Mutating a minibinder against a Chitinophaga VapC family toxin

The target is a type II toxin-antitoxin system VapC family toxin from Chitinophaga.

Target sequence: MKRYLLDTGILVHYARQSDLYKEIEAQEKLTAADCIPMISVVTYGEILSFAQQKNWVTKRKQEIQKLINRIIIIDINSSDSNLLDAYSTIDAYSKGKLPGHPLGKSSITMGKNDIWIAATALVAKAKLLTVDNDFDHLNEKYIKVIKFQQK

Starting binder sequence: YKYSMDLDLTPAQKRRAEALARRLAREMGVDDVKVEILGSTDDRVHVGLYSNDLDLLMSMNFSRFASQ

Co-folded model of the target and the binder:
């Protein structure tokens, strides 16, 4: 069974059924019955914000809602010590400040939502699908990143 | 107190919600879990996944309706 965590860019491409959506679906088959698609709650907030900023028409809002209806949203809860530990580890590592785990390059200050997204992929043992380079330093270290280039 | 609009789930909706949460736990390689329905809205059900020691493993939500 394939567990995938999707970022906002992936969701937008799926809602638009873009050429990149076709490439992602051909390669990863996110709509297949053996796939468990997930997002962080912060990604849900981002897509809602994006819809407001772009003043999406009703049809586009309905398409993204149909997609969200098929997705598990992972919440952030203060009692979820594994998620909080993952967040702190990823942020400290990215800044080059995790004892015993050198970054090997200049410090990276990740966007706060990106830290939550990566932490969620780590605890869910899910592959992170993204169109961004912002997770590259975490790939094969803490999470598995499947990156698609926007066209 | 409107934010706690706990719409009654049907028995089928409760069984589906528990089954989906247990499927996710199994796919993560976590056995012997407890599933608790934490609440619902008009379109989502909120579920906690716990260890046998009642540590929260994951808090999630998904559609309360069967996907078609």
């Amino acid at each position: 069974m394939k567990r995938y965590l999707l970022d906002t860019g992936i969701l937008v491409h799926y809602a638009r059924q873009s050429d990149l959506y076709k490439e992602i679906e051909a390669q990863e088959k996110l709509t297949a019955a053996d796939c468990i698609p997930m997002i962080s709650v912060v990604t849900y907030g981002e897509i809602l914000s994006f819809a407001q900023q772009k003043n999406w028409v009703t049809k586009r809002k309905q398409e993204i809602q149909k997609l969200i209806n098929r997705i598990i949203i992972i919440d952030i809860n203060s009692s979820d010590s594994n998620l909080l530990d993952a967040y702190s580890t990823i942020d400290a590592y990215s800044k080059g400040k995790l004892p015993g785990h050198p970054l090997g390059k200049s410090s990276i200050t990740m966007g706060k939502n990106d830290i939550w997204i990566a932490a969620t992929a780590l605890v869910a043992k899910a592959k992170l699908l993204t169109v961004d380079n912002d997770f590259d330093h975490l790939n094969e270290k803490y999470i598995k990143v499947i990156k698609f280039q926007q066209k | 107190y409107k934010y706690s609009m706990d719409l009654d789930l049907t028995p089928a909706q409760k069984r589906r919600a528990e089954a989906l949460a247990r499927r996710l736990a199994r796919e993560m390689g976590v056995d012997d879990v407890k599933v608790e329905i934490l609440g619902s809205t008009d379109d989502r059900v909120h579920v906690g996944l716990y260890s046998n020691d009642l540590d929260l493993l994951m808090s999630m939500n998904f559609s309360r309706f069967a996907s078609q």

All structures here are models, and whether a mutation strengthens, weakens or maintains binding is decided by computation, not experiment.

The first candidate carries E27I in the binder's first helix, and predicted binding is greatly reduced. In the parent sequence, E27 lies against the target's M1, R3 and I36, and its backbone forms a hydrogen bond with R3. With isoleucine, the complex cannot be modelled reliably. Removing a negative charge beside the target's arginine is a plausible cause.

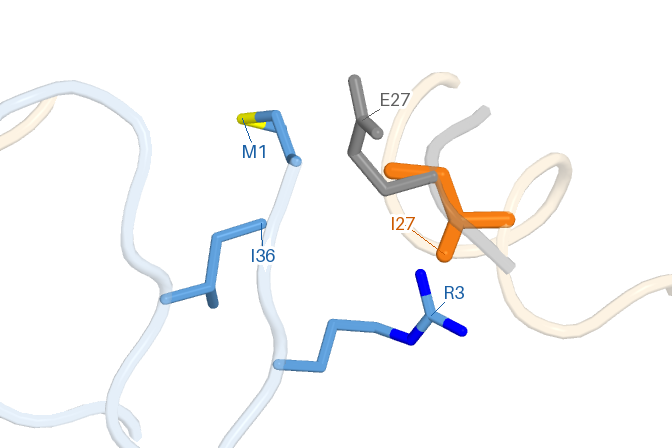
E27I near target M1, R3 and I36, with the old side chain in gray, the new one in orange and target residues in blue. The close-ups each come from a single predicted structure, whose polar contacts are dashed; the discussion ignores those that don't recur across predictions.

R44M, in the binder's second strand, is computed to be strongly unfavorable. The arginine donates hydrogen bonds to the target backbone at I68 and I71 while resting against I73. Methionine keeps the I73 contact, but its side chain has no donor for the backbone carbonyls. Binder H46 and S59 gain hydrogen bonds to target D75, which apparently do not make up for the loss.

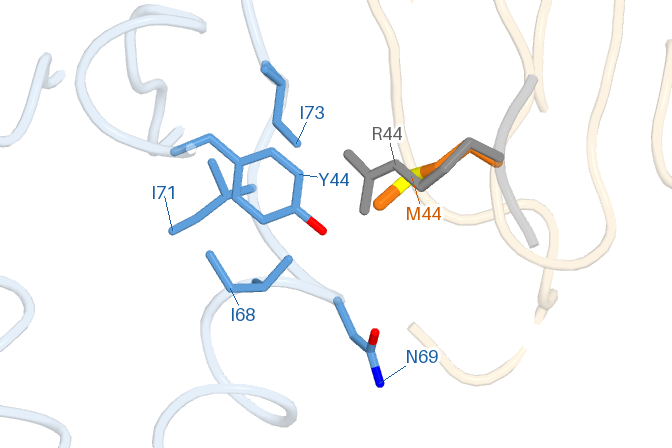
R44M with target Y44, I68, N69, I71 and I73.

With M58Y, in the binder's third strand, predicted binding is sharply reduced. M58 sits among the target's I74, V123 and A124, a nonpolar patch suited to a flexible, hydrophobic side chain. The tyrosine candidate has no dependable bound structure, perhaps because a rigid ring with a polar tip cannot fit the same space.

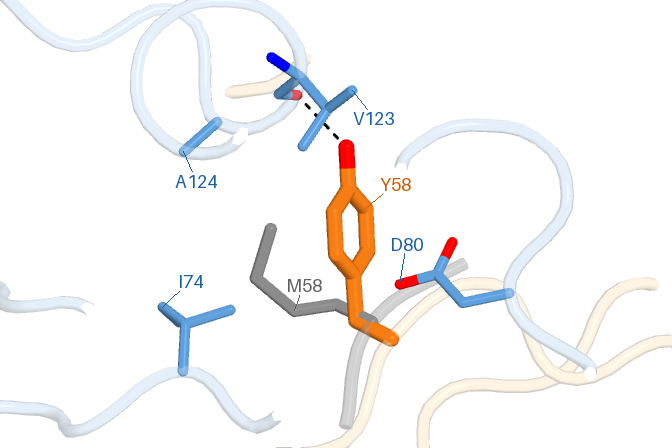
M58Y with target I74, D80, V123 and A124.

R23V, in the first helix, leaves predicted binding essentially unchanged. R23 touches target M1 and hydrogen-bonds to the backbone of A33, whereas valine only grazes I36. The arginine's contacts therefore seem dispensable, although a new hydrogen bond from binder S59 to target D75 may offset their loss. The parent sequence is retained.

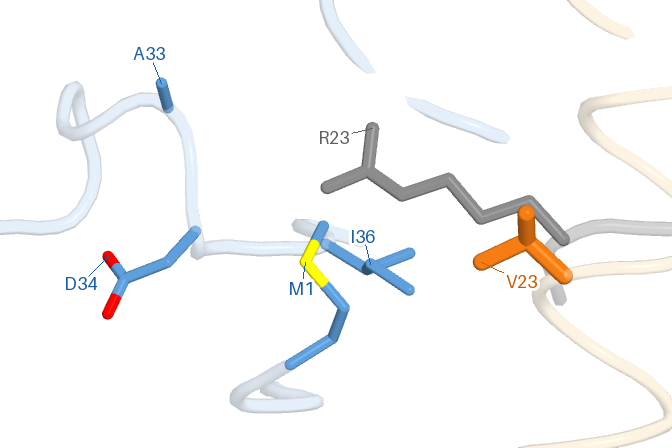
R23V with target M1, A33, D34 and I36.

At the same position, R23W is computed to be very unfavorable. Tryptophan gives up the hydrogen bond to target A33 and spreads across M1, R3 and I36, the residues that binder E27 also contacts. The binder shifts and makes new contacts with target S81, N82 and V123, but E27 loses its M1 contact and its hydrogen bond to R3. Since valine is tolerated, the likely problem is a bulky ring crowding its neighbor.

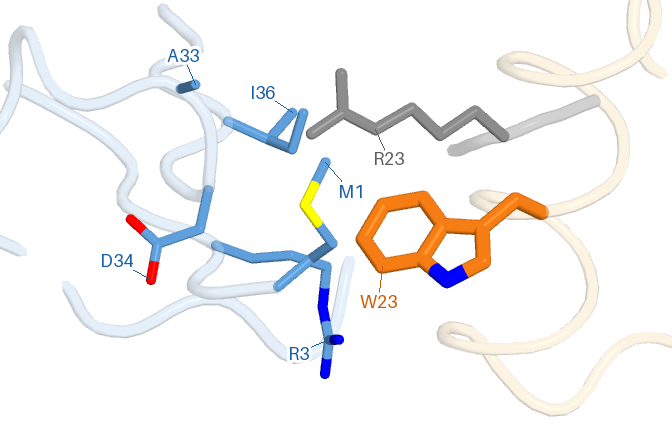
R23W with target M1, R3, A33, D34 and I36.

The next candidate, E27D, has improved predicted binding. Aspartate keeps the glutamate's contacts with target M1, R3 and I36, including the backbone hydrogen bond, and adds a salt bridge to R3 and a hydrogen bond to the backbone of M1. Binder M28 now touches R3 too, while binder L20 leaves target I72. The charge is the same, so the gain probably comes from a shorter side chain placing its carboxylate better. This candidate becomes the parent sequence.

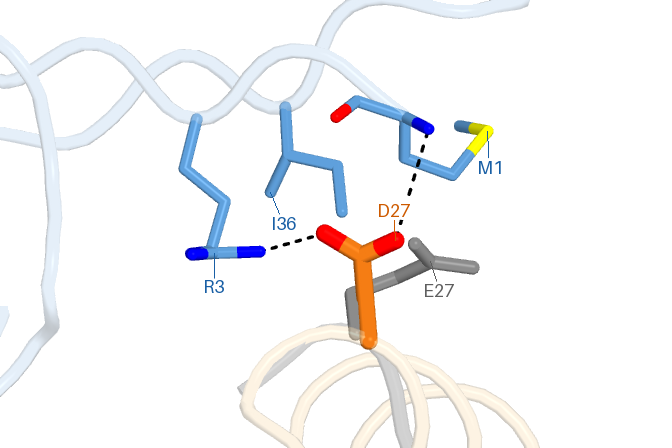
E27D with target M1, R3 and I36.

For L24R, also in the first helix, predicted binding is markedly reduced. Leucine makes a hydrophobic contact with target I36, whereas arginine lies against I72 instead. Binder D27 loses its salt bridge and backbone hydrogen bond to target R3, along with its M1 contact. A long, charged side chain on this nonpolar surface seems to unsettle the helix's other interactions.

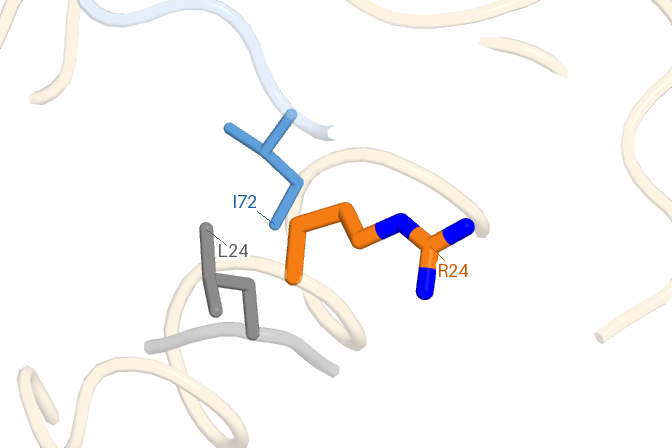
L24R with target I72, the old binder laid onto the new pose.

S59H, in the third strand, is computed to be highly unfavorable. S59 pairs with target D75 through a hydrogen bond between backbones. Histidine preserves this and reaches target N77 and D80, but binder L56 loses its contacts with N77, S79 and D80. The ring appears to take the leucine's place on this target loop, and the trade is a poor one in the model.

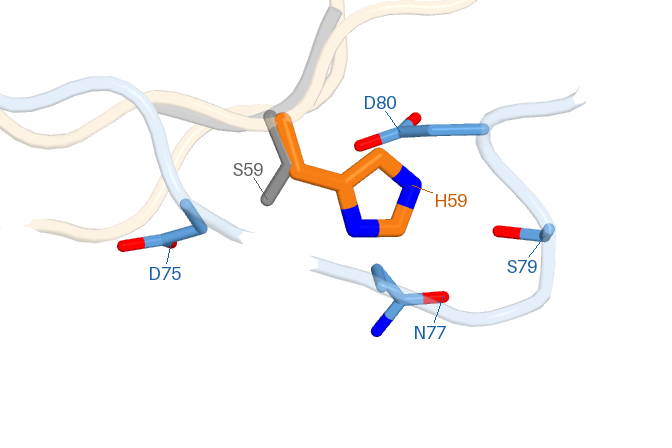
S59H with target D75, N77, S79 and D80.

Predicted binding is greatly reduced by M28E in the first helix. The methionine nestles against target R3 and A124, and its backbone hydrogen-bonds to K125. Glutamate might seem a match for those two basic residues, yet no trustworthy complex emerges. The site probably needs nonpolar packing, and partly burying a carboxylate there would be costly.

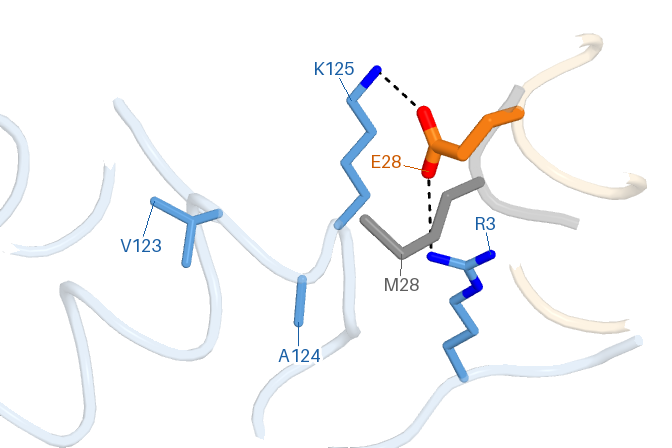
M28E with target R3, V123, A124 and K125.

R44D is computed to be strongly unfavorable, and the binder's placement becomes uncertain. Aspartate is much shorter than arginine and cannot donate the hydrogen bonds to the target backbone at I68 and I71. A negative charge is also a poor partner for carbonyl oxygens, which carry partial negative charges themselves.

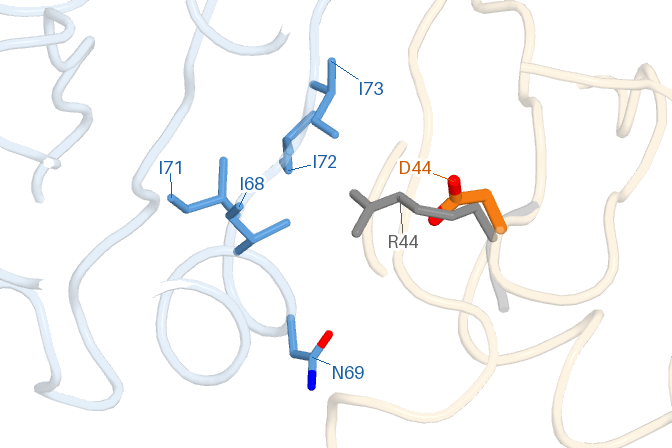
R44D with target I68, N69, I71, I72 and I73.

In the adjacent binder loop, D43G gives reduced predicted binding. D43 only brushes target Q65, and glycine makes no consistent contact with the target. So small a loss does not readily explain the result. Glycine may loosen the loop that leads into binder R44.

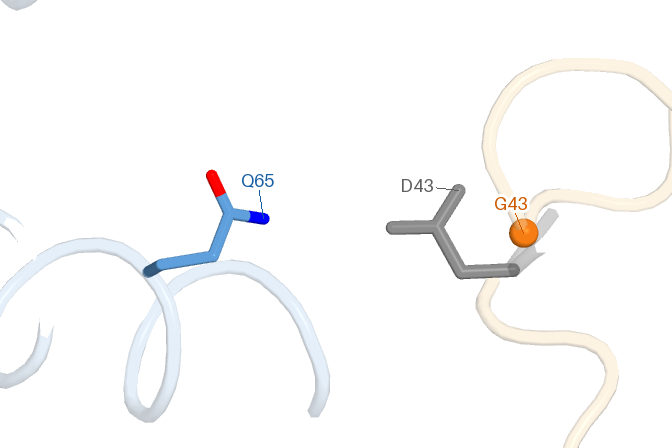
D43G with target Q65.

Predicted binding is about unchanged with F62M, in the third strand. Phenylalanine rests on target I72, while methionine makes only glancing contact with I71 and I72. Binder L20 regains its contact with I72, which may compensate. The aromatic ring does not appear essential, but the mutation is not carried forward.

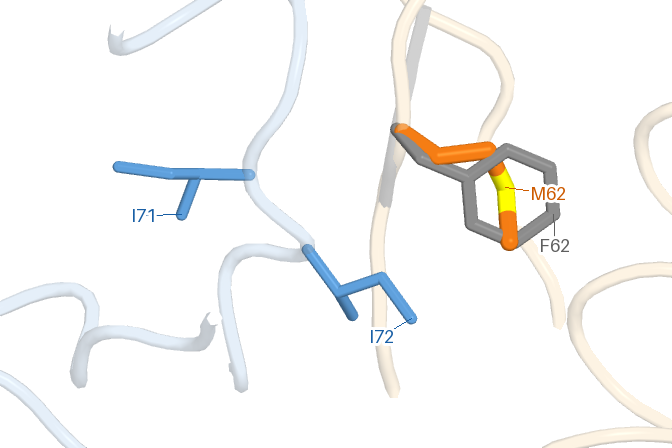
F62M with target I71 and I72.

M60F, in the same strand, is computed to be unfavorable. Methionine contacts target I72, and phenylalanine extends this to I74 and adds a backbone hydrogen bond to D75. Across the interface, however, binder D27 loses its salt bridge to target R3 and its I36 contact, and binder M28 also leaves R3. The larger side chain seems to gain local packing at the expense of the helix.

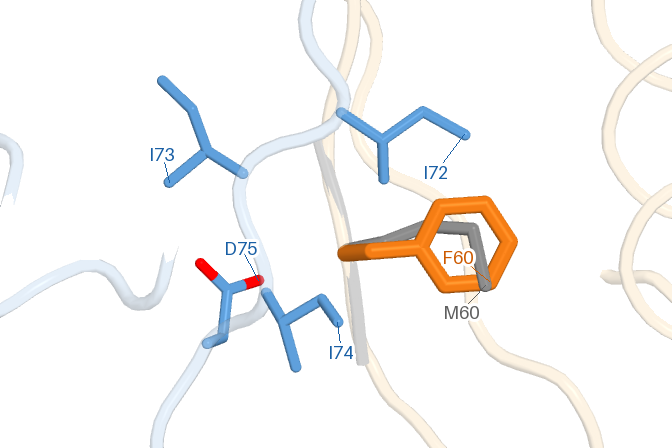
M60F with target I72, I73, I74 and D75.

With R44E, predicted binding is severely reduced, and the model gives no reliable binding geometry. Glutamate reaches further than aspartate but likewise offers no donor to replace arginine's hydrogen bonds with target I68 and I71. Extra length evidently does not rescue an acid here.

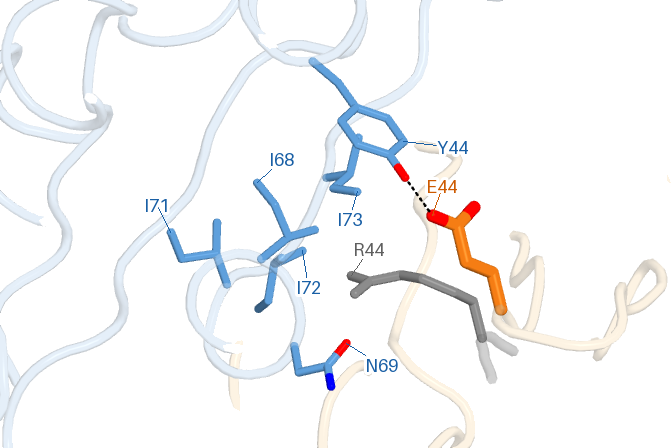
R44E with target Y44, I68, N69, I71, I72 and I73.

R44Q is computed to be unfavorable, though less drastically than the acidic mutations. Glutamine only skims target N69 and I73, and arginine's hydrogen bonds to I68 and I71 are gone. As with methionine, binder H46 and S59 gain hydrogen bonds to target D75. An amide can donate hydrogen bonds, so the site seems to call for arginine's reach and perhaps its positive charge as well.

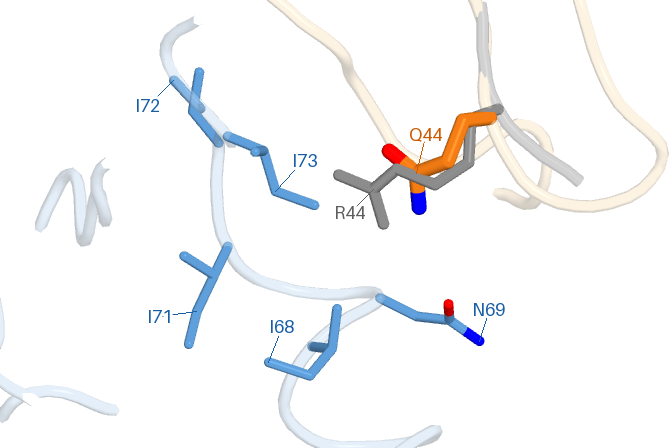
R44Q with target I68, N69, I71, I72 and I73.

The candidate with L56F, in the binder loop before the third strand, has reduced predicted binding. Phenylalanine touches the same target residues as leucine, N77, S79 and D80, and binder S59 and M60 even gain contacts with target D75 and I74, respectively. The contacts do not account for the decline, though a large ring may suit this polar loop less well.

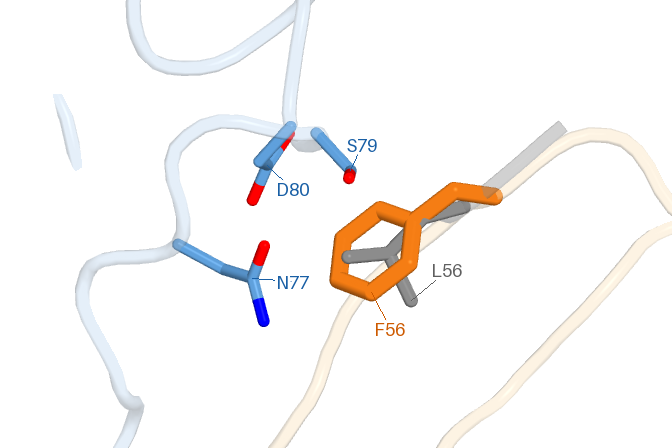
L56F with target N77, S79 and D80.

S59M is computed to be unfavorable. Methionine retains serine's backbone pairing with target D75 and lays its side chain along D75 and N77, while binder M28 loses its backbone hydrogen bond to target K125. A nonpolar side chain probably gains too little from these polar neighbors to cover that loss.

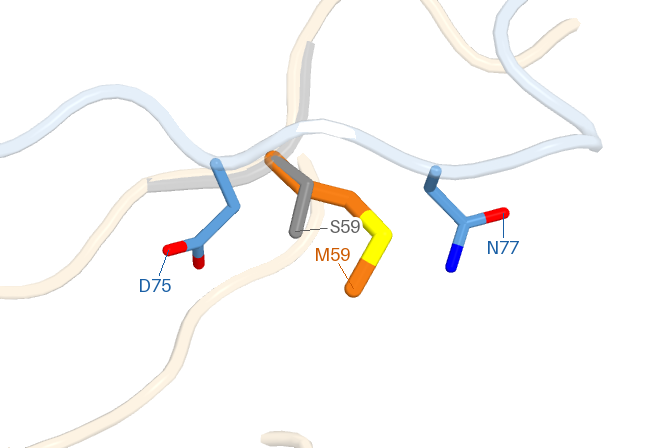
S59M with target D75 and N77.

With S59E, predicted binding is improved. Glutamate also keeps the backbone pairing and lies along target D75, but it adds a hydrogen bond to N77 and costs no contacts elsewhere. Neither histidine nor methionine makes that bond, which may be what outweighs the expected repulsion from the nearby D75 carboxylate. The mutation is carried forward.

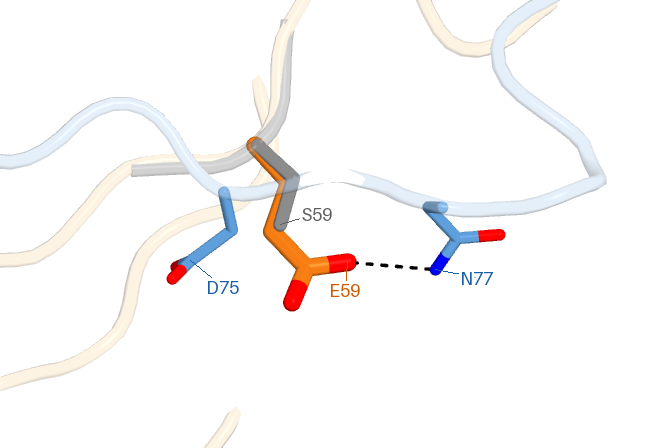
S59E with target D75 and N77.

The best design overall combines E27D and S59E. It has improved predicted binding relative to the starting binder, and its interface is modelled with confidence.

Final binder sequence: YKYSMDLDLTPAQKRRAEALARRLARDMGVDDVKVEILGSTDDRVHVGLYSNDLDLLMEMNFSRFASQ

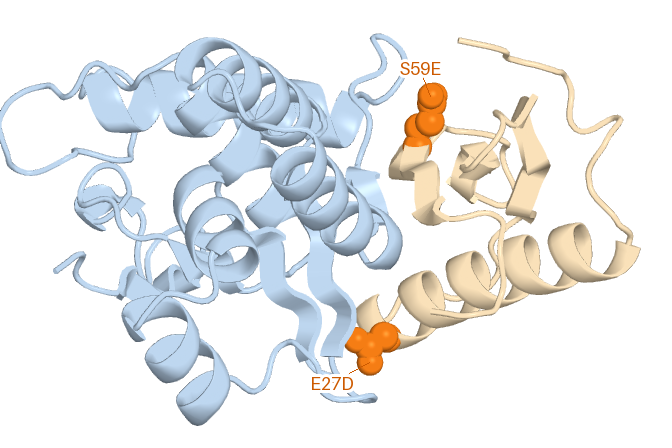
The final complex, with the target in pale blue, the binder in pale orange and the side chains that differ from the start as orange spheres.

Against this target, the predictions favor a binder strand, residues 59 to 61, that pairs with the target backbone at I73 and D75, supported by a helix covering target R3 and I36. Among the side chains tried, the preferred polar ones are arginine at binder position 44 for the target's I68 and I71 carbonyls, aspartate at 27 for target M1 and R3, and glutamate at 59 for target N77. Nonpolar packing is best supplied by the binder's existing aliphatic residues: L24 on target I36 and M38, M28 on A124, M58 on I74, V123 and A124, and M60 on I72. Leucine is also preferred at binder position 56, while positions 23 and 62 tolerate valine and methionine, respectively.

The predictions disfavor replacing binder R44, putting a charge at 24 or 28, isoleucine at 27, glycine at 43, methionine at 59, and new rings at 23, 56, 58, 59 or 60. Added contacts often come with the loss of existing ones, so the favored mutations are those that add a well-placed polar bond while leaving the main interactions intact.